# A nanobody against an RNase H-like domain from Austropuccinia psidii

How does a binder grip a surface where greasy side chains lie among lysines and glutamates? Covering hydrocarbon is usually favorable, but burying a charge without a partner is costly. That is the problem posed by our target, a reverse transcriptase RNase H-like domain-containing protein from Austropuccinia psidii MF-1. The structures and binding effects here are all calculated, and only experiments could confirm them.

Here is the target: MTQERIKAYEKIRKDLTEAPLLLMPDWNIPFKLYIDACGDGLGAALHQVQIIDDKPTEGPVCYISRQFKPTEARYGASQMESLCLVWALKKLHYYLDGIFFEVITDCNSVKSLLSMKTPNRHMLRWQIAIQEYRGNMTIVHKAEKFTRMLMDLAGGH

And here is the starting nanobody: QVQLVESGGGLVQAGGSLRLSCAASGFIDSTYDMGWYRQAPGKEREFVAAISPIINFAYYADSVKGRFTISRDNAKNTVYLQMNSLKPEDTAVYYCAVLRLPPSGGRAEDAYWGQGTQVTVSS

Structure prediction before any mutation:
Amino acid sequence: MTQERIKAYEKIRKDLTEAPLLLMPDWNIPFKLYIDACGDGLGAALHQVQIIDDKPTEGPVCYISRQFKPTEARYGASQMESLCLVWALKKLHYYLDGIFFEVITDCNSVKSLLSMKTPNRHMLRWQIAIQEYRGNMTIVHKAEKFTRMLMDLAGGH
Amino acid sequence: QVQLVESGGGLVQAGGSLRLSCAASGFIDSTYDMGWYRQAPGKEREFVAAISPIINFAYYADSVKGRFTISRDNAKNTVYLQMNSLKPEDTAVYYCAVLRLPPSGGRAEDAYWGQGTQVTVSS
């Protein structure tokens, strides 16, 4: 049926044209780093708000993701989100070194990692790993709905 | 529901200054960028300035850079627009706005608008 083939073509074309376009980073603009840890793995989206055609435009600069390692799959939710932050900072060091950025998360335990006075051995290693960003990083808690929506739109990488 | 109330508009001679205020109430999440748009008669609403509340990063339309300064007082949940060296072409209704992230990326969507305050710059 030619009608069914036309519908299939239009759906594919629509999906391709609606995919997010990546922004070129502007090194004078702070980043927004969205992090989310889910049952299968870690995800992060790096964004900026730039003025494009005289209008403020927020868009992705890059997306990263990976699956949990077997040992990581047994972590609790707060540990998984802390791991996600540490991993994202290491992976995105090129962008984040020496620039201000917000970390946007649906989990308050990430804030606790920065301020914990008596960390266990795992938490201490993570605390040390993020120390170089502490002066430029601000943790922001936002509703889970916004974070999941952005990670879903990142294509489930 | 979030409510935005603008104030500080008025009539001023070219070269003069005005300071606009926008008080937000019912707004729980202070992490959204807040800003100002303006609309002159017969023209589309255009972006003026916005500020990120957490890191206090301010950004401006080219037409107002160097003349306008946006600031935020988080304790009062209020955003200010200091307008200096005003020109007749700055005449417009100025709207306070909360900028919202689109799910797919792209232009920021404005979630909430104020009622607007008139600024008139006479020659």
């Amino acid at each position: 049926m030619t009608q069914e083939r036309i519908k299939a073509y239009e759906k594919i074309r629509k999906d391709l044209t609606e995919a997010p376009l990546l922004l070129m980073p502007d090194w004078n603009i702070p980043f927004k780093l969205y992090i989310d840890a889910c049952g299968d793995g870690l995800g992060a989206a790096l964004h900026q708000v730039q003025i494009i055609d005289d209008k403020p435009t927020e868009g992705p600069v890059c997306y990263i993701s990976r699956q949990f390692k077997p040992t990581e799959a047994r972590y609790g939710a707060s540990q998984m989100e802390s791991l996600c932050l540490v991993w994202a900072l290491k992976k995105l060091h090129y962008y984040l070194d020496g620039i201000f950025f917000e970390v946007i998360t649906d989990c308050n335990s990430v804030k606790s990692l920065l301020s914990m006075k008596t960390p266990n051995r795992h938490m201490l290693r993570w605390q040390i790993a993020i120390q170089e960003y502490r002066g430029n990083m601000t943790i922001v808690h936002k509703a889970e709905k916004f974070t999941r929506m952005l990670m879903d739109l990142a294509g489930g990488h | 529901q979030v409510q935005l109330v603008e104030s500080g508009g008025g009539l001023v001679q070219a070269g003069g200054s005005l300071r606009l205020s926008c008080a937000a109430s019912g707004f729980i999440d202070s992490t959204y960028d807040m800003g100002w748009y303006r609309q002159a008669p017969g023209k589309e609403r255009e972006f003026v300035a916005a500020i990120s509340p957490i890191i206090n990063f301010a950004y401006y339309a080219d037409s107002v850079k160097g003349r306008f300064t946006i600031s935020r007082d988080n304790a009062k949940n209020t955003v200010y627009l200091q307008m200096n060296s005003l020109k007749p072409e700055d005449t417009a209704v100025y709207y306070c706005a909360v900028l919202r992230l689109p799910p797919s990326g792209g232009r920021a969507e404005d979630a909430y608008w104020g009622q607007g305050t008139q600024v008139t710059v006479s020659s």

Numbering is sequential along each chain, with no antibody scheme. Every swap is in the nanobody, and each mutant is compared with the parent sequence, the best design so far.

At the outset, the nanobody's CDR1 loop touches target Val140 and Lys142. CDR2 spans target Pro30, Glu102 and Thr138, while CDR3 runs alongside target Lys55 to Glu58.

## The CDR3 backbone and neighboring loops

We begin with serine 52 to glycine in CDR2 and leucine 101 to isoleucine in CDR3. The pair is predicted to destabilize the complex greatly. Ser52 hydrogen-bonds to target Glu102, and Leu101 rests against target Glu58. Losing a hydroxyl or moving a branch could each matter, but the mutant has no reliable bound structure to inspect.

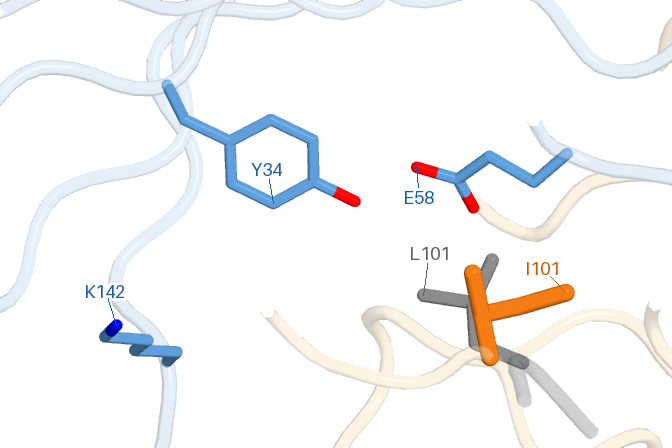
Leucine 101 to isoleucine near target Tyr34, Glu58 and Lys142, with the old side chain gray, the new one orange and the target's residues blue. The close-ups each come from a single predicted structure, whose polar contacts are dashed; only those that persist from model to model count as bonds in the text.

Next come threonine 31 to aspartate, glycine 106 to asparagine and arginine 107 to serine, for a large predicted loss. No convincing arrangement emerges. The parent's Thr31 lies on target Val140 and Lys142, Arg107 meets target Lys55, and Gly106 makes a backbone hydrogen bond with target Glu58. A side chain at 106 may disturb that pairing.

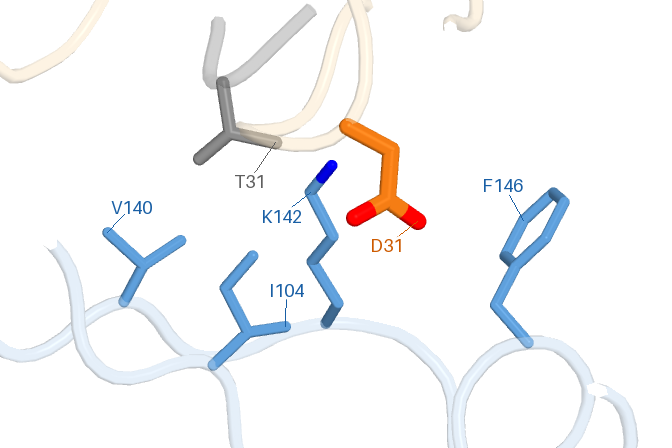
Threonine 31 to aspartate, overlaid on the parent's pose, near target Ile104, Val140 and Lys142.

Leucine 101 to serine with glycine 106 to arginine also brings a steep predicted loss. Both original residues contact target Glu58, and the mutant cannot be placed reliably. Offering arginine near a glutamate seems insufficient when the leucine's bulk and the glycine's flexibility disappear.

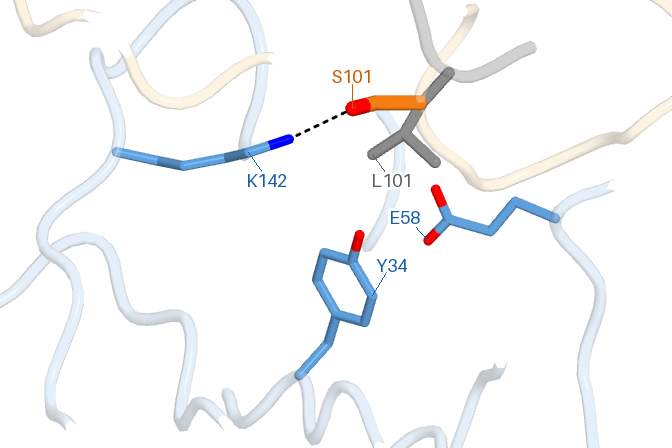
Leucine 101 to serine beside target Tyr34, Glu58 and Lys142.

Aspartate 33 to lysine in CDR1, with arginine 107 to glutamine, leaves predicted stability about level, so we keep the parent. The nanobody binds differently, however. Position 107 leaves target Lys55, while position 33, previously without a steady partner, packs against and hydrogen-bonds to target Tyr63.

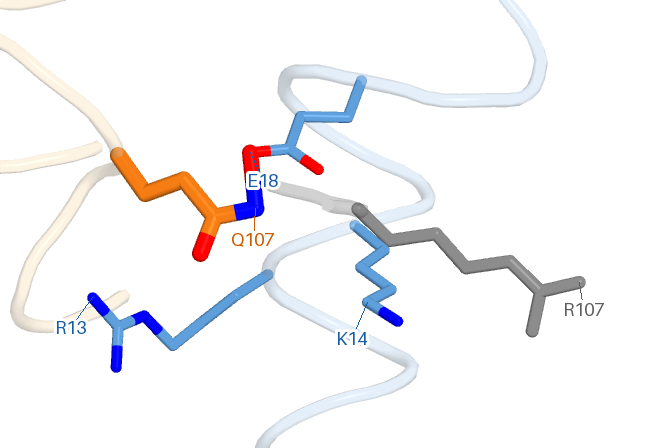
Arginine 107 to glutamine, with the old binder overlaid on the new pose, near target Arg13, Lys14 and Glu18.

In CDR2, isoleucine 55 to phenylalanine plus phenylalanine 57 to glutamate is predicted to destabilize the complex severely. The original pair covers target Ile29, Pro30 and Glu102. The mutant's placement is uncertain, but a carboxylate is plausibly a poor substitute for a ring on that largely nonpolar patch.

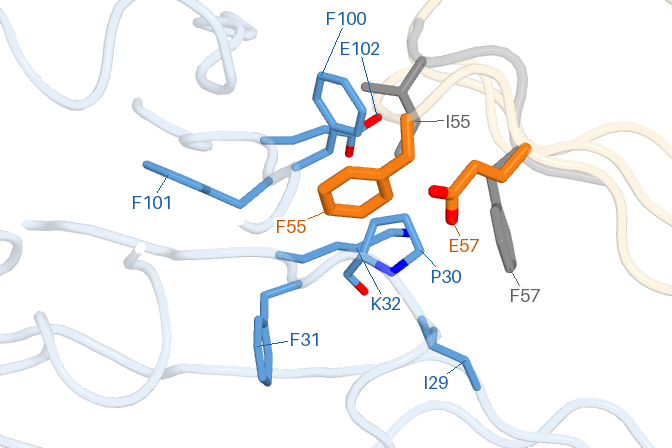
Isoleucine 55 to phenylalanine and phenylalanine 57 to glutamate, overlaid on the parent's pose, near target Ile29, Pro30 and Glu102.

## Position 107 and the CDR2 tip

Asparagine 56 to glycine with arginine 107 to proline gives a predicted gain and becomes the parent sequence. Proline only grazes target Lys55, Pro56 and Thr57, but it removes a positive charge beside that lysine and may stiffen CDR3. Position 56 of the nanobody makes no steady contact either way, though glycine could ease the CDR2 turn. Notice that Ser52 loses its bond to target Glu102, so that bond appears dispensable.

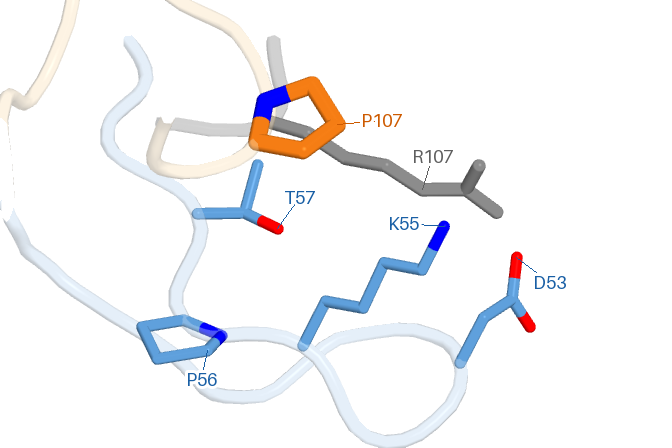
Arginine 107 to proline beside target Asp53, Lys55, Pro56 and Thr57.

Isoleucine 54 to leucine, proline 102 to asparagine and glycine 105 to lysine together produce a predicted loss. Leu54 still covers target Thr138 and Val140, Asn102 still skims target Glu58, and Lys105 finds no partner. The nanobody shifts, gaining some packing but losing the backbone bond from Gly106 to target Glu58, which may explain the cost.

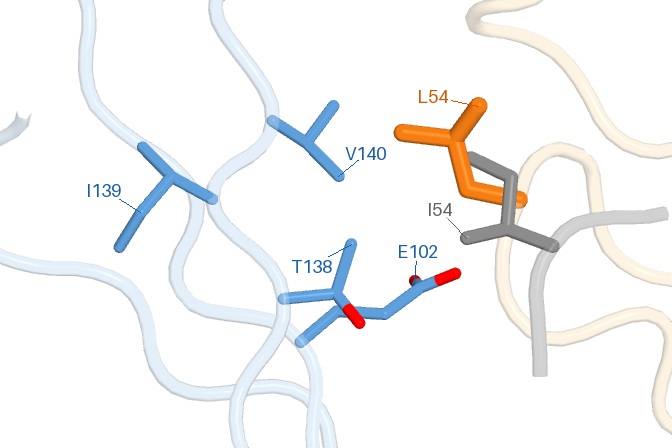
Isoleucine 54 to leucine near target Glu102, Thr138 and Val140.

Aspartate 33 to leucine with phenylalanine 57 to tyrosine is predicted to stabilize the complex, and both swaps carry forward. Leucine reaches target Pro56, giving an idle position a nonpolar contact. Tyrosine keeps the ring on target Ile29 and Pro30, and Thr31 gains a hydrogen bond to target Lys142. Some packing is lost elsewhere, and we cannot divide the credit.

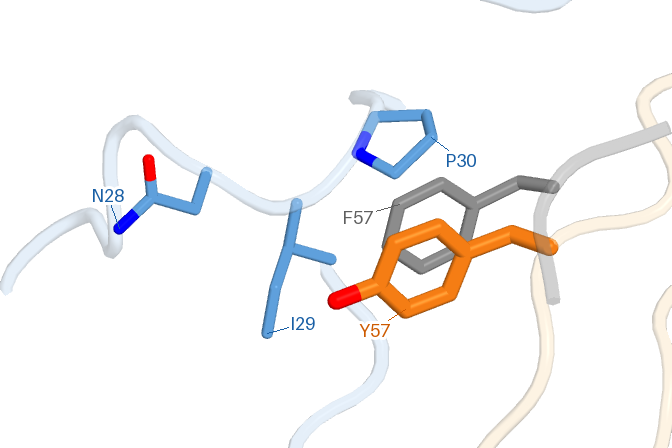
Phenylalanine 57 to tyrosine beside target Asn28, Ile29 and Pro30.

With aspartate 29 to tryptophan in CDR1 and serine 104 to glutamine in CDR3, the predicted loss is large. The original residues merely brush target Lys142 and Met149, respectively. Larger side chains may not fit, but without a dependable mutant structure that remains a guess.

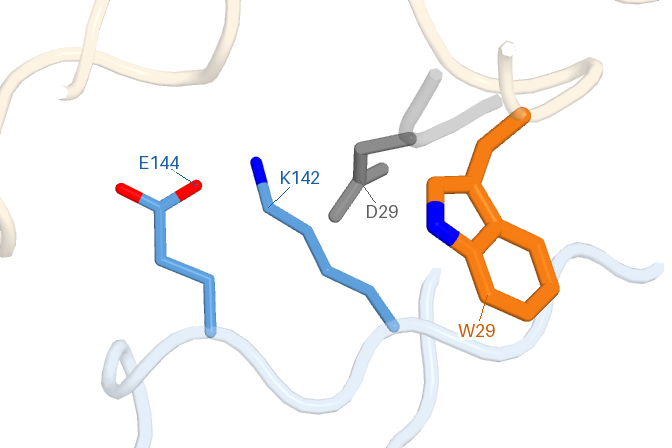
Aspartate 29 to tryptophan, overlaid on the parent's pose, near target Lys142 and Glu144.

Proline 53 to isoleucine, isoleucine 54 to valine and aspartate 110 to tyrosine yield a predicted gain, making this mutant the parent sequence. Val54 touches target Thr138 and Val140, where isoleucine had retained only Thr138, and Leu99 regains target Pro56. Positions 53 and 110 have no steady contacts before or after, so any contribution from them is probably indirect.

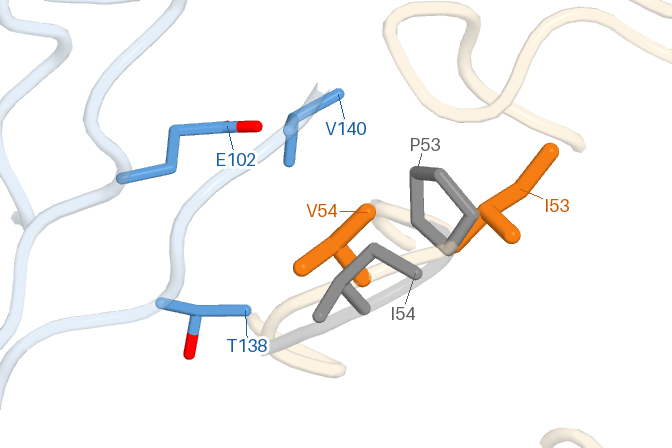
Isoleucine 54 to valine and proline 53 to isoleucine near target Glu102, Thr138 and Val140.

## Around target Pro30, Pro56 and Glu58

Tyrosine 57 to alanine with glycine 105 to aspartate is predicted to destabilize the complex sharply, leaving no trustworthy structure. In the current parent, Tyr57 covers target Ile29 and Pro30 and also hydrogen-bonds to the backbone of target Asn28. Alanine offers neither ring nor hydroxyl, and Asp105 may be repelled by target Glu58.

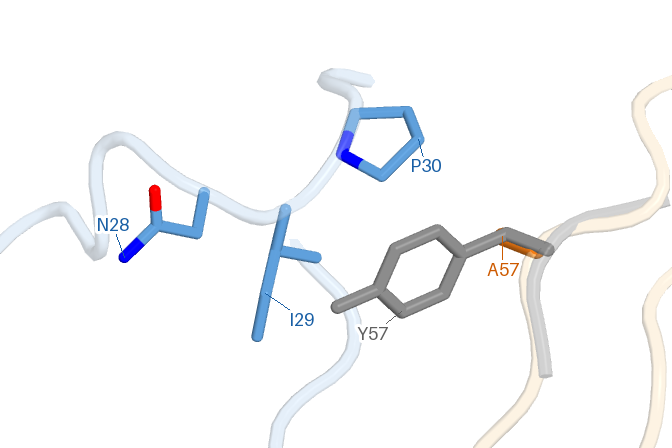
Tyrosine 57 to alanine, overlaid on the parent's pose, near target Asn28, Ile29 and Pro30.

A heavy predicted loss follows isoleucine 55 to serine, leucine 101 to lysine and glycine 105 to arginine. The parent's Ile55 sits on target Pro30, Phe101 and Glu102, and its Leu101 on target Val49 and Glu58. The mutant's position is unresolved, but these contacts presumably need hydrocarbon more than added charge.

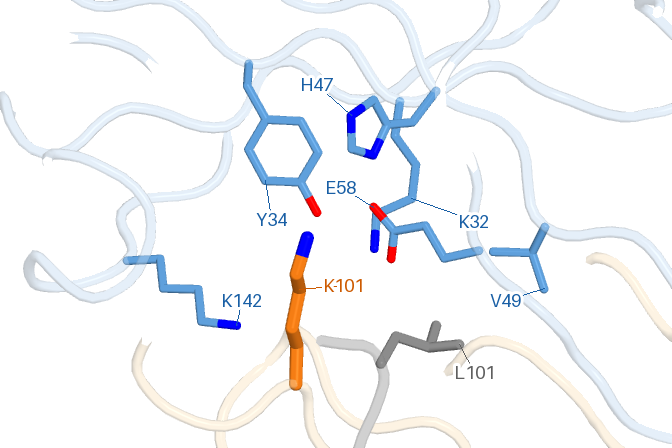
Leucine 101 to lysine, overlaid on the parent's pose, near target Lys32, Val49 and Glu58.

Leucine 33 to glutamate, tyrosine 57 to phenylalanine and proline 107 to arginine give a large predicted loss. Yet two salt bridges form, from Glu33 to target Lys32 and from Arg107 to target Asp53. In exchange, Glu33 approaches the like charge of target Glu102, and positions 33 and 108 stop packing on target Pro56. Phe57 keeps the ring contacts but loses the hydrogen bond. The salt bridges apparently cannot cover these costs.

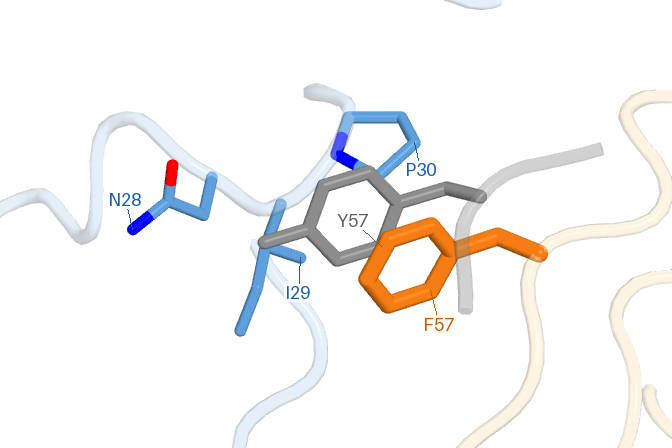
Tyrosine 57 to phenylalanine beside target Asn28, Ile29 and Pro30.

Tyrosine 57 to histidine with glycine 105 to alanine makes little predicted difference, and the parent stays. Histidine keeps target Pro30 but gives up Ile29 and the bond to Asn28. Ala105 lightly touches target Glu58 to Pro60, and Ile55 picks up target Phe100, perhaps compensating.

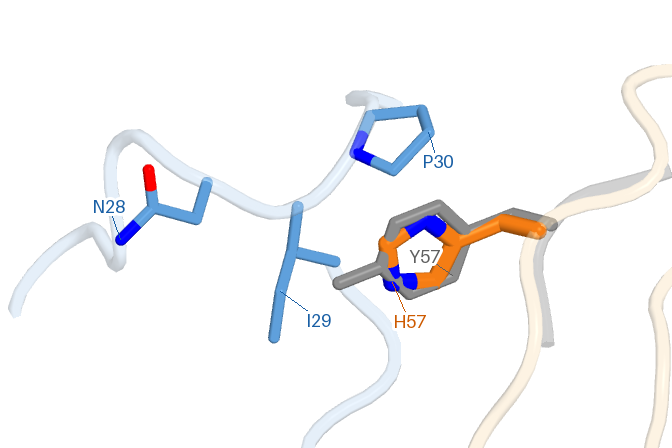
Tyrosine 57 to histidine beside target Asn28, Ile29 and Pro30.

Leucine 33 to methionine with valine 54 to tyrosine is predicted to destabilize the complex. Met33 retains target Pro56, and Tyr54 retains target Thr138 and Val140. Leu99 slips off target Pro56, but otherwise the contacts explain little.

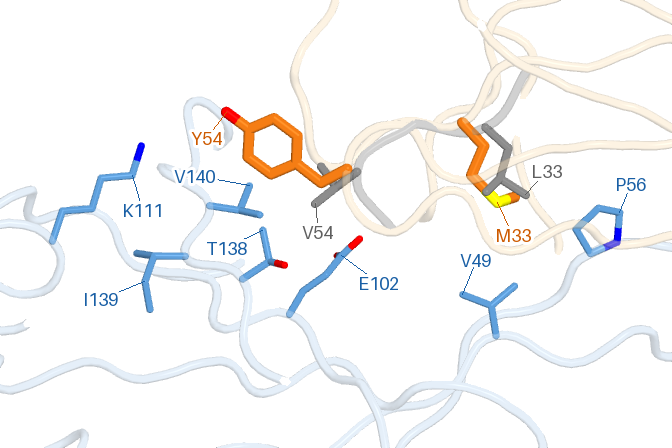
Valine 54 to tyrosine and leucine 33 to methionine near target Pro56, Thr138 and Val140.

In CDR3, arginine 100 to isoleucine, proline 103 to asparagine and glycine 105 to tryptophan leave predicted stability essentially unchanged, and are not kept. Ile100 removes a like charge near target Lys145. Asn103 preserves proline's packing on target Tyr34 and Phe146, adding hydrogen bonds to target Tyr34 and Glu58, while Trp105 reaches target Ala19. The nanobody shifts, and these extra contacts bring no clear benefit.

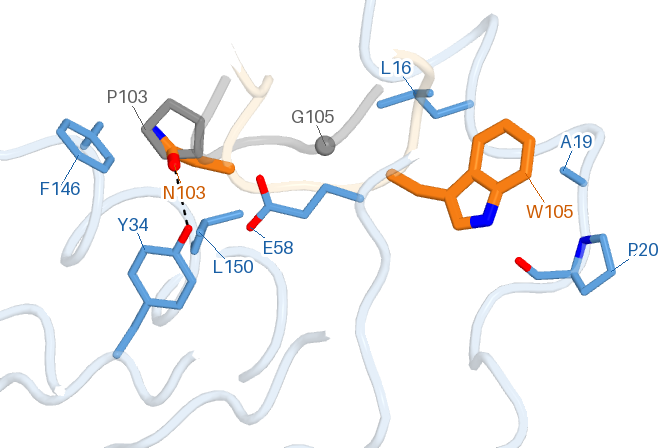
Proline 103 to asparagine and glycine 105 to tryptophan near target Ala19, Tyr34, Glu58 and Phe146.

## The whole interface

The best design carries Leu33, Ile53, Val54, Gly56, Tyr57, Pro107 and Tyr110. It shows a large predicted gain over the start, with a confidently modelled interface.

Its sequence is: QVQLVESGGGLVQAGGSLRLSCAASGFIDSTYLMGWYRQAPGKEREFVAAISIVIGYAYYADSVKGRFTISRDNAKNTVYLQMNSLKPEDTAVYYCAVLRLPPSGGPAEYAYWGQGTQVTVSS

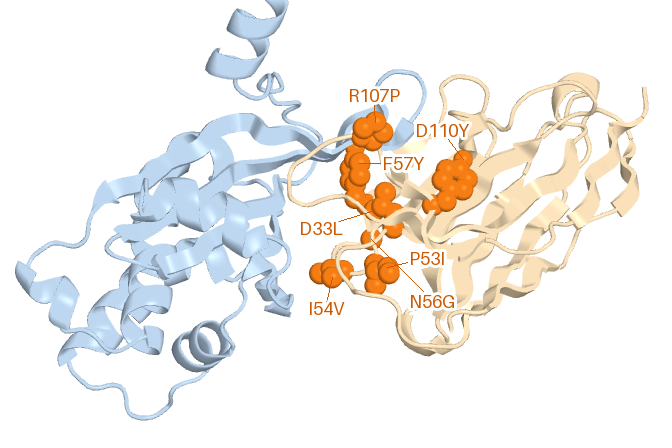
The final complex, with the target pale blue, the nanobody pale orange and side chains that differ from the start as orange spheres.

What does this target want? Since the swaps come in groups, each preference is an inference. The predictions favor nonpolar cover for target Pro56, supplied by Leu33, framework Phe47, Leu99 and Ala108, with Tyr59 and Leu101 on nearby target Val49. In CDR2 they favor compact valine at 54, isoleucine at 55 and a ring at 57 over target Pro30. They also favor keeping Thr31 against target Lys142, and the backbone bonds from Gly106 and Ala108 to target Glu58 and Pro56, with proline between them at 107.

The predictions discourage polar or charged replacements at nanobody positions 55 and 101, alanine or glutamate at 57, side chains at 106, and salt bridges bought at the expense of nonpolar packing.